Q: The target is elongation factor P from Actinomycetota, with this sequence: MIEKRSMQFLYRDGADYVFMDDETYDQRNLAPAALGAAAQYLVEQATALILLFGEEVIGVELPAAVELVITETEPGVQGDRVSGARKPATLETGLVVQVPLFIESGERVKVDTRSGDYLSRA

The starting design is a 65-residue minibinder: QWYFFVDDEAFNRLVRLIEGAEGYTPAQRRRIRELARQLRELQRRGEMLSPRFAELFRELLRTAQ

In silico complex, binder last:
């Protein structure tokens, strides 16, 4: 039997990600392997759709775009909005994305969860 | 609006579980087999991230409920 459950990421418990079912409020630990690449887009309180076969987690679905905060990037270049040049930025989840040069650490940005690309300021 | 995160191993296991499960009508089994065939073809071509794969995968899950 296949179910899709809406669940909210609560917190990390060691290596595991603790999720709470939005309907039942039951908590479940998901190993990093169950999330795979999706883990790079998860922040606390985010909602994910967890695909279950019986009791086994077999997949995860995320929104097409999520908002993440930049924790580290080179200082912004004021006025450089037309060059098209980009620089790497590390997000709060550890994901690295290419952003416009005017973007600074601490900014909240939208990221495409399929490609991992920067979309816009949030 | 939403993206599935599924790798090759998870996909292969899921399809085997669905194909082996009981309780499907003959019509459902025919649809499952055709969807699995198309999904495996896209997988073989490295197109698991394509919109077409996502569409067919959702249809497989809906059919297998």
């Amino acid at each position: 039997m296949i179910e899709k459950r809406s669940m909210q990421f609560l917190y990390r418990d060691g290596a595991d990600y603790v999720f709470m079912d939005d309907e039942t409020y039951d908590q479940r630990n998901l190993a990093p392997a169950a999330l795979g690449a999706a883990a790079q887009y998860l922040v606390e309180q985010a909602t994910a759709l967890i695909l279950l076969f019986g009791e086994e987690v077999i997949g995860v679905e995320l929104p097409a775009a999520v908002e993440l905060v930049i924790t580290e990037t080179e200082p912004g270049v004021q006025g450089d909005r037309v060059s098209g040049a980009r620089k790497p930025a590390t997000l709060e989840t550890g994901l690295v994305v290419q952003v416009p040069l005017f973007i600074e650490s601490g900014e909240r940005v939208k990221v495409d969860t399929r490609s991992g690309d920067y979309l816009s300021r949030a | 609006q939403w993206y599935f995160f599924v790798d090759d191993e998870a996909f292969n296991r899921l399809v085997r579980l669905i194909e082996g499960a009981e309780g499907y009508t003959p019509a459902q089994r025919r649809r499952i087999r055709e969807l699995a065939r198309q999904l495996r073809e896209l997988q073989r071509r490295g197109e698991m991230l394509s919109p077409r794969f996502a569409e067919l995968f959702r249809e497989l899950l809906r059919t297998a409920q």

How does it sit on the target?

A: The binder's opening strand pairs with a target strand, Y3 and F5 making backbone hydrogen bonds to target L62 and V60. Its first helix lies against target F53, E56 and I58, and its third reaches target I2, L51 and R114. These structures and all the shifts in binding are computed, not measured.

Q: Does P51V reduce how well the binder holds the target?

A: No, the predicted hold is about the same. In the binder's third helix, proline rests against target R114, whereas valine only grazes it. That contact seems to matter little, and P51 stays.

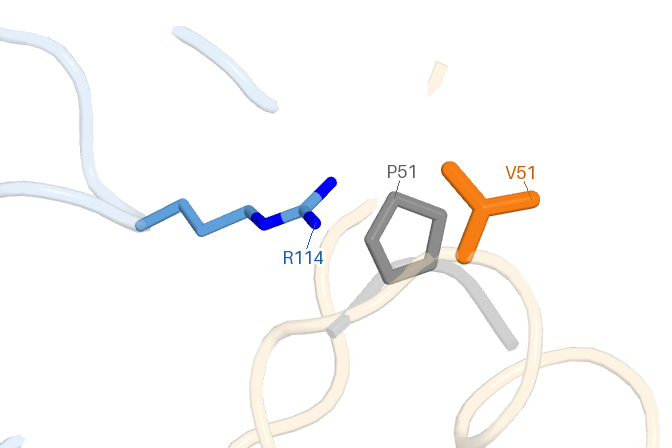
P51V beside target R114, with the old side chain gray, the new one orange and target residues blue. Each close-up shows one of several predicted models, with close polar atoms joined by dashes; a bond that most other predictions lack is treated as absent in the text.

Q: Does the R13M variant hold on more tightly?

A: Seemingly not; its modelled grip loosens. R13, in the binder's first helix, forms a salt bridge with target E56. Methionine has no charge to offer, which may explain why this variant cannot be placed reliably.

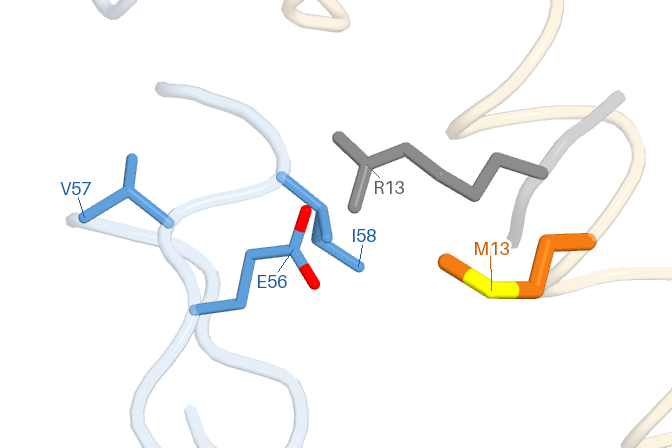
R13M with target E56, V57 and I58.

Q: Is it true that A10E would leave binding unaffected?

A: No, binding is predicted to drop. A10, in the same binder helix, just brushes target I58, and with glutamate the binding arrangement becomes uncertain. A charged group probably sits badly beside that hydrophobic side chain.

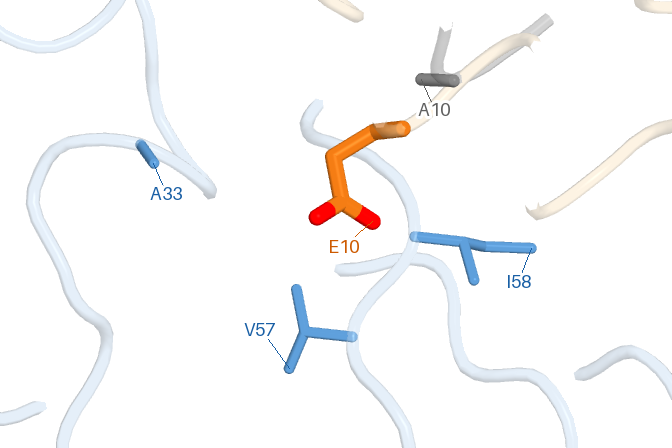
A10E with target A33, V57 and I58.

Q: Good or bad for binding: R13L?

A: Bad, by prediction. Leucine cannot keep the salt bridge to target E56 either, and no dependable fit emerges. Together with methionine, it suggests that hydrophobic bulk is no substitute for arginine's charge here.

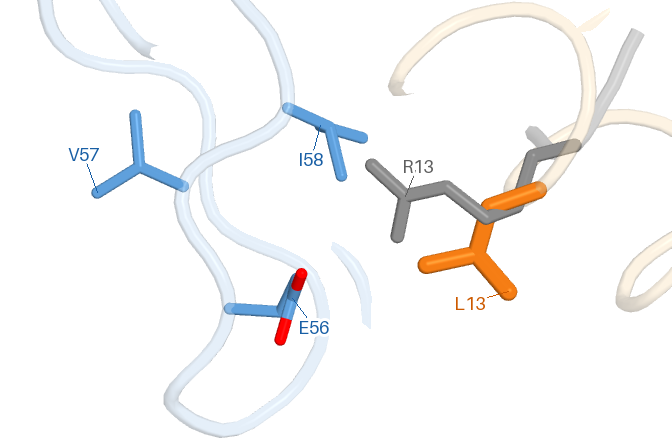
R13L with target E56, V57 and I58.

Q: Would W2I likely compromise the binder's hold?

A: Unlikely; the computed hold stays similar, although the binder shifts. Tryptophan, in the binder's strand, covers target A48, L49, E61, L62 and P63. Isoleucine instead touches target R114 and takes over the backbone bond to target L62 from binder Y3.

Binder Y3 trades target T113 for L51 and E61, while binder Q1 loses its bond to target A64 and meets E61. The gains may offset the losses. The starting sequence remains the working design.

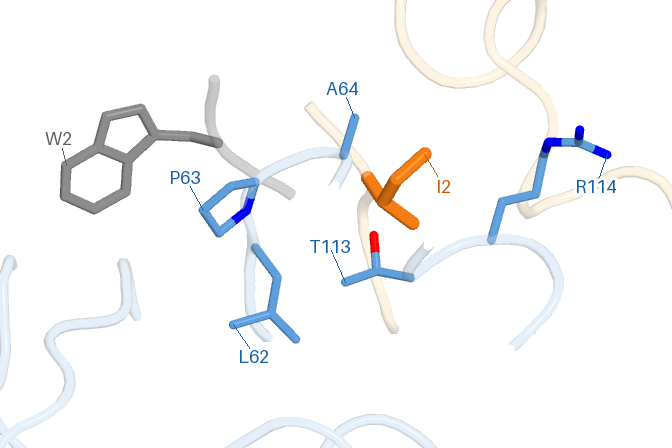
W2I, with the old binder laid onto the new pose, near target L62, P63 and R114.

Q: Does R58Y weaken the hold on the target?

A: No, the predicted hold becomes firmer. Arginine, in the binder's third helix, has no lasting partner on the target. Tyrosine lies against target K4, L51 and E61 and hydrogen-bonds to E61. Its ring and hydroxyl appear to suit this partly greasy, partly polar patch, even though binder L61 loses touch with target L51. R58Y joins the working design.

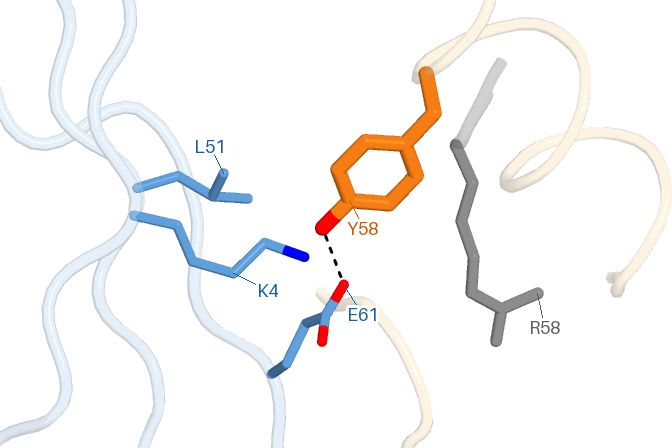
R58Y with target K4, L51 and E61.

Q: Does the D7P variant grip more tightly?

A: Seemingly yes, as modelled. In the loop after the binder's strand, aspartate hardly reaches target A33, whereas proline settles against A34 in a target helix. Binder L49 also gains packing against target R114. Proline may help by stiffening the loop while offering a small nonpolar surface. The change is kept.

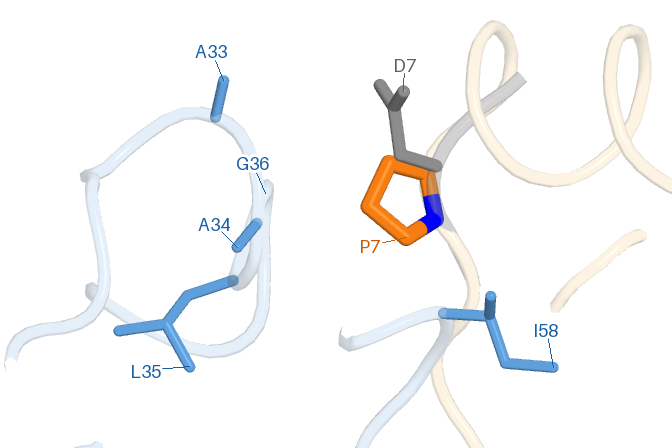
D7P with target A33, A34 and L35.

Q: Would F5N leave binding as it is?

A: No, predicted binding falls sharply. From the binder's strand, F5 nestles among target A37, A38, Y41, V60, L62 and T113, and its backbone bonds to V60. With asparagine, no convincing complex emerges. A small polar amide presumably cannot fill this largely hydrophobic pocket.

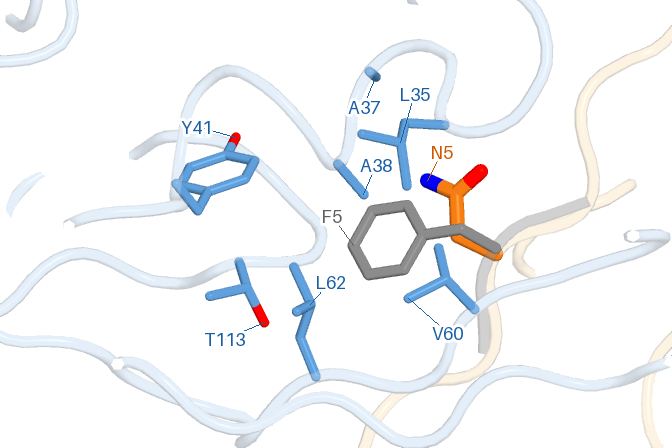
F5N with target A37, A38, Y41, V60, L62 and T113.

Q: Is W2F good or bad for binding?

A: Bad, the predictions say. Phenylalanine keeps target E61, L62 and P63 but loses A48 and L49, probably because its ring reaches less far. Size alone cannot be the rule, since the smaller isoleucine is tolerated in the starting design, with a shifted fit. Binder W2 stays.

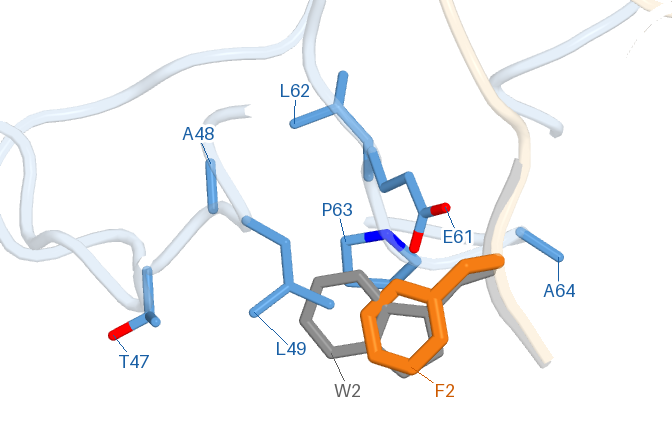
W2F with target A48, L49, E61, L62 and P63.

Q: Is Y3I likely to compromise the hold?

A: Unlikely; the hold is expected to tighten. Isoleucine preserves the backbone bond to target L62 and the contacts with A64 and R114, but gives up T113. Next door, binder F4 gains target G59. Isoleucine's branched side chain favors strands and may steady the pairing, though the contacts alone do not explain the gain. Y3I is carried forward.

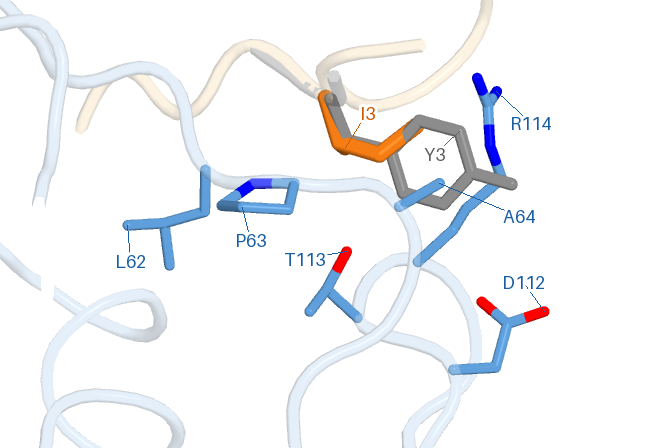
Y3I with target L62, A64, T113 and R114.

Q: Does Y58R reduce how well the binder holds on?

A: Yes, the predicted hold is greatly reduced. Restoring arginine removes the packing against target L51 and the hydrogen bond to target E61, and puts nothing steady in their place. This supports the value of tyrosine, which stays.

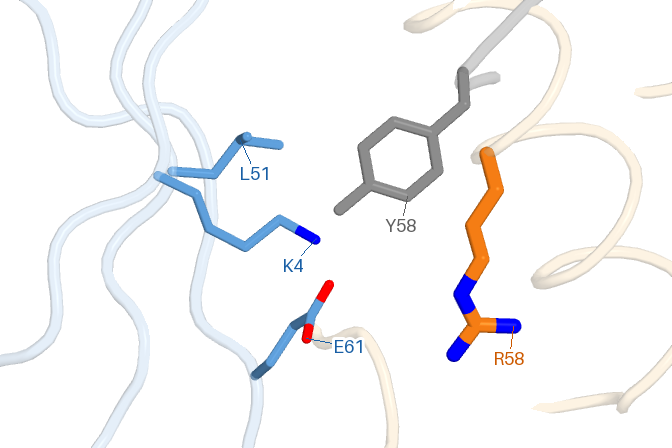
Y58R with target K4, L51 and E61.

Q: Does the Q1Y variant hold the target more tightly?

A: Seemingly not; its computed grip loosens. At the binder's tip, both residues make a backbone hydrogen bond to target A64, and tyrosine also leans against it. The contacts do not account for the decline, but they show that an added contact need not help.

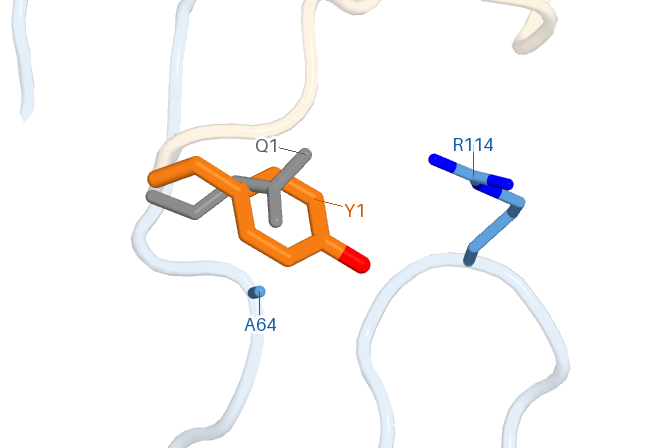
Q1Y with target A64 and R114.

Q: Is it true that P7L would make no difference to binding?

A: No, binding is expected to drop. Both side chains touch target A34, so the difference may lie in the binder's loop: proline's ring restricts the backbone, and leucine leaves it freer. The working design keeps P7.

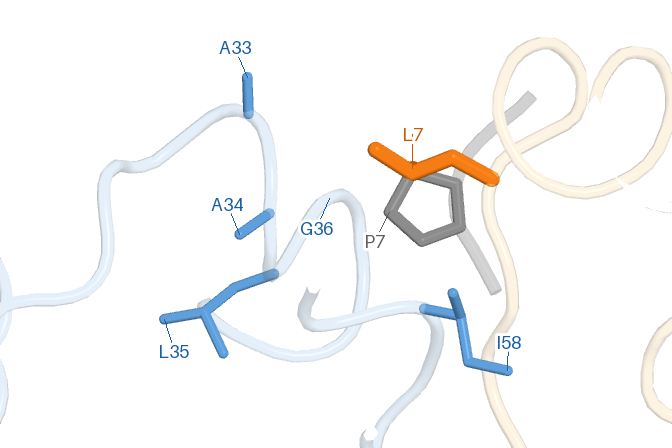
P7L with target A33, A34 and L35.

Q: Good or bad for binding: I18S?

A: Neither, as modelled. I18, in the binder's first helix, touches target I2 at the start but has no stable contact in the working design, and neither does serine. Binder F57 loses contact with target I58 at no evident cost. The change is not adopted.

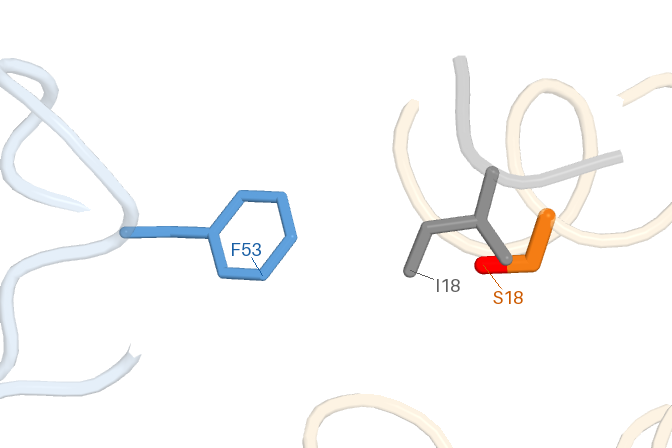
I18S with target F53.

Q: Would A10I be likely to undermine the hold?

A: Unlikely; the predicted hold tightens. Where alanine only skims target I58, isoleucine presses against both A34 and I58. It seems to fill a nonpolar gap between a target helix and strand, which would also explain why glutamate fares poorly here. A10I enters the working design.

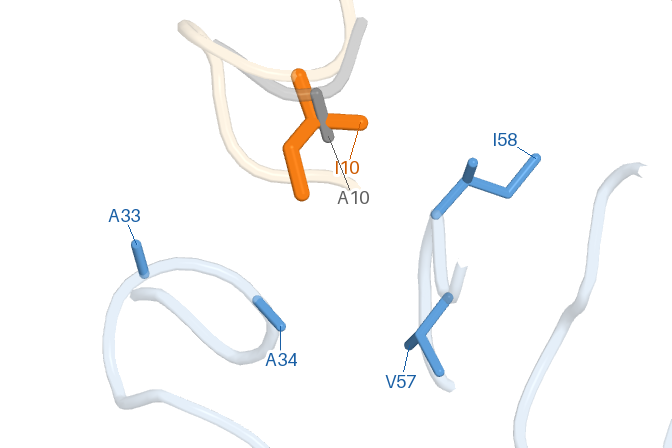
A10I with target A33, A34, V57 and I58.

Q: Does F4L lessen the binder's hold?

A: No, the modelled hold becomes firmer. In the binder's strand, phenylalanine contacts target L51 and E61, while leucine keeps only E61. The smaller side chain might leave more room for binder Y58 on the same patch, but the contacts do not establish this. F4L is kept.

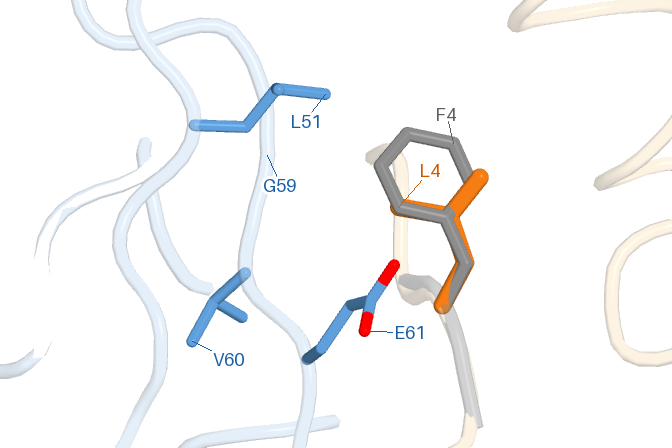
F4L with target L51, G59, V60 and E61.

Q: Which design comes out best overall?

A: The one carrying Y3I/F4L/D7P/A10I/R58Y, which is predicted to bind far better than the start and has a confidently modelled interface. Its sequence is: QWILFVPDEIFNRLVRLIEGAEGYTPAQRRRIRELARQLRELQRRGEMLSPRFAELFYELLRTAQ

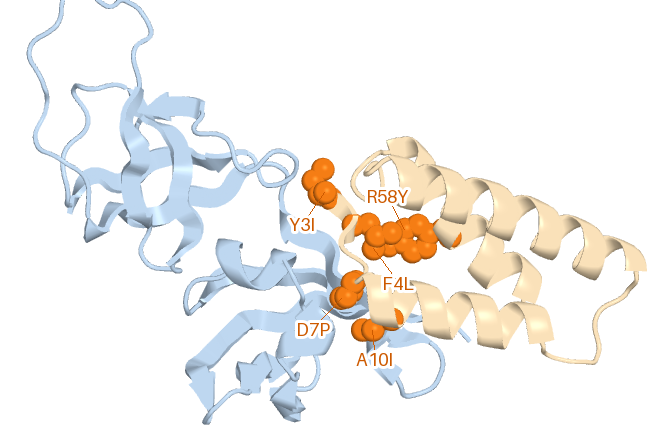
The whole final complex, with the target pale blue, the binder pale orange and side chains that differ from the start as orange spheres.

Q: What does this target want from a binder?

A: The predictions favor an opening segment whose backbone pairs with target V60, L62 and A64. Along it, binder F5 fills the hydrophobic pocket by target Y41, and binder W2 spreads over target L49 and P63. At binder positions 3 and 4, isoleucine and leucine do better than the starting aromatics.

Around that strand, they favor a rigid proline at binder position 7 against target A34, a hydrophobic isoleucine at 10 between target A34 and I58, a positive arginine at 13 facing target E56, and a tyrosine at 58 that packs against target K4 and L51 and hydrogen-bonds to K4 and E61.

The costliest changes to predicted binding are replacing binder F5 with a small polar residue and returning Y58 to arginine. The predictions also disfavor, on the binder, an acid at 10, uncharged hydrophobic residues at 13, leucine at 7, phenylalanine at 2 and tyrosine at 1.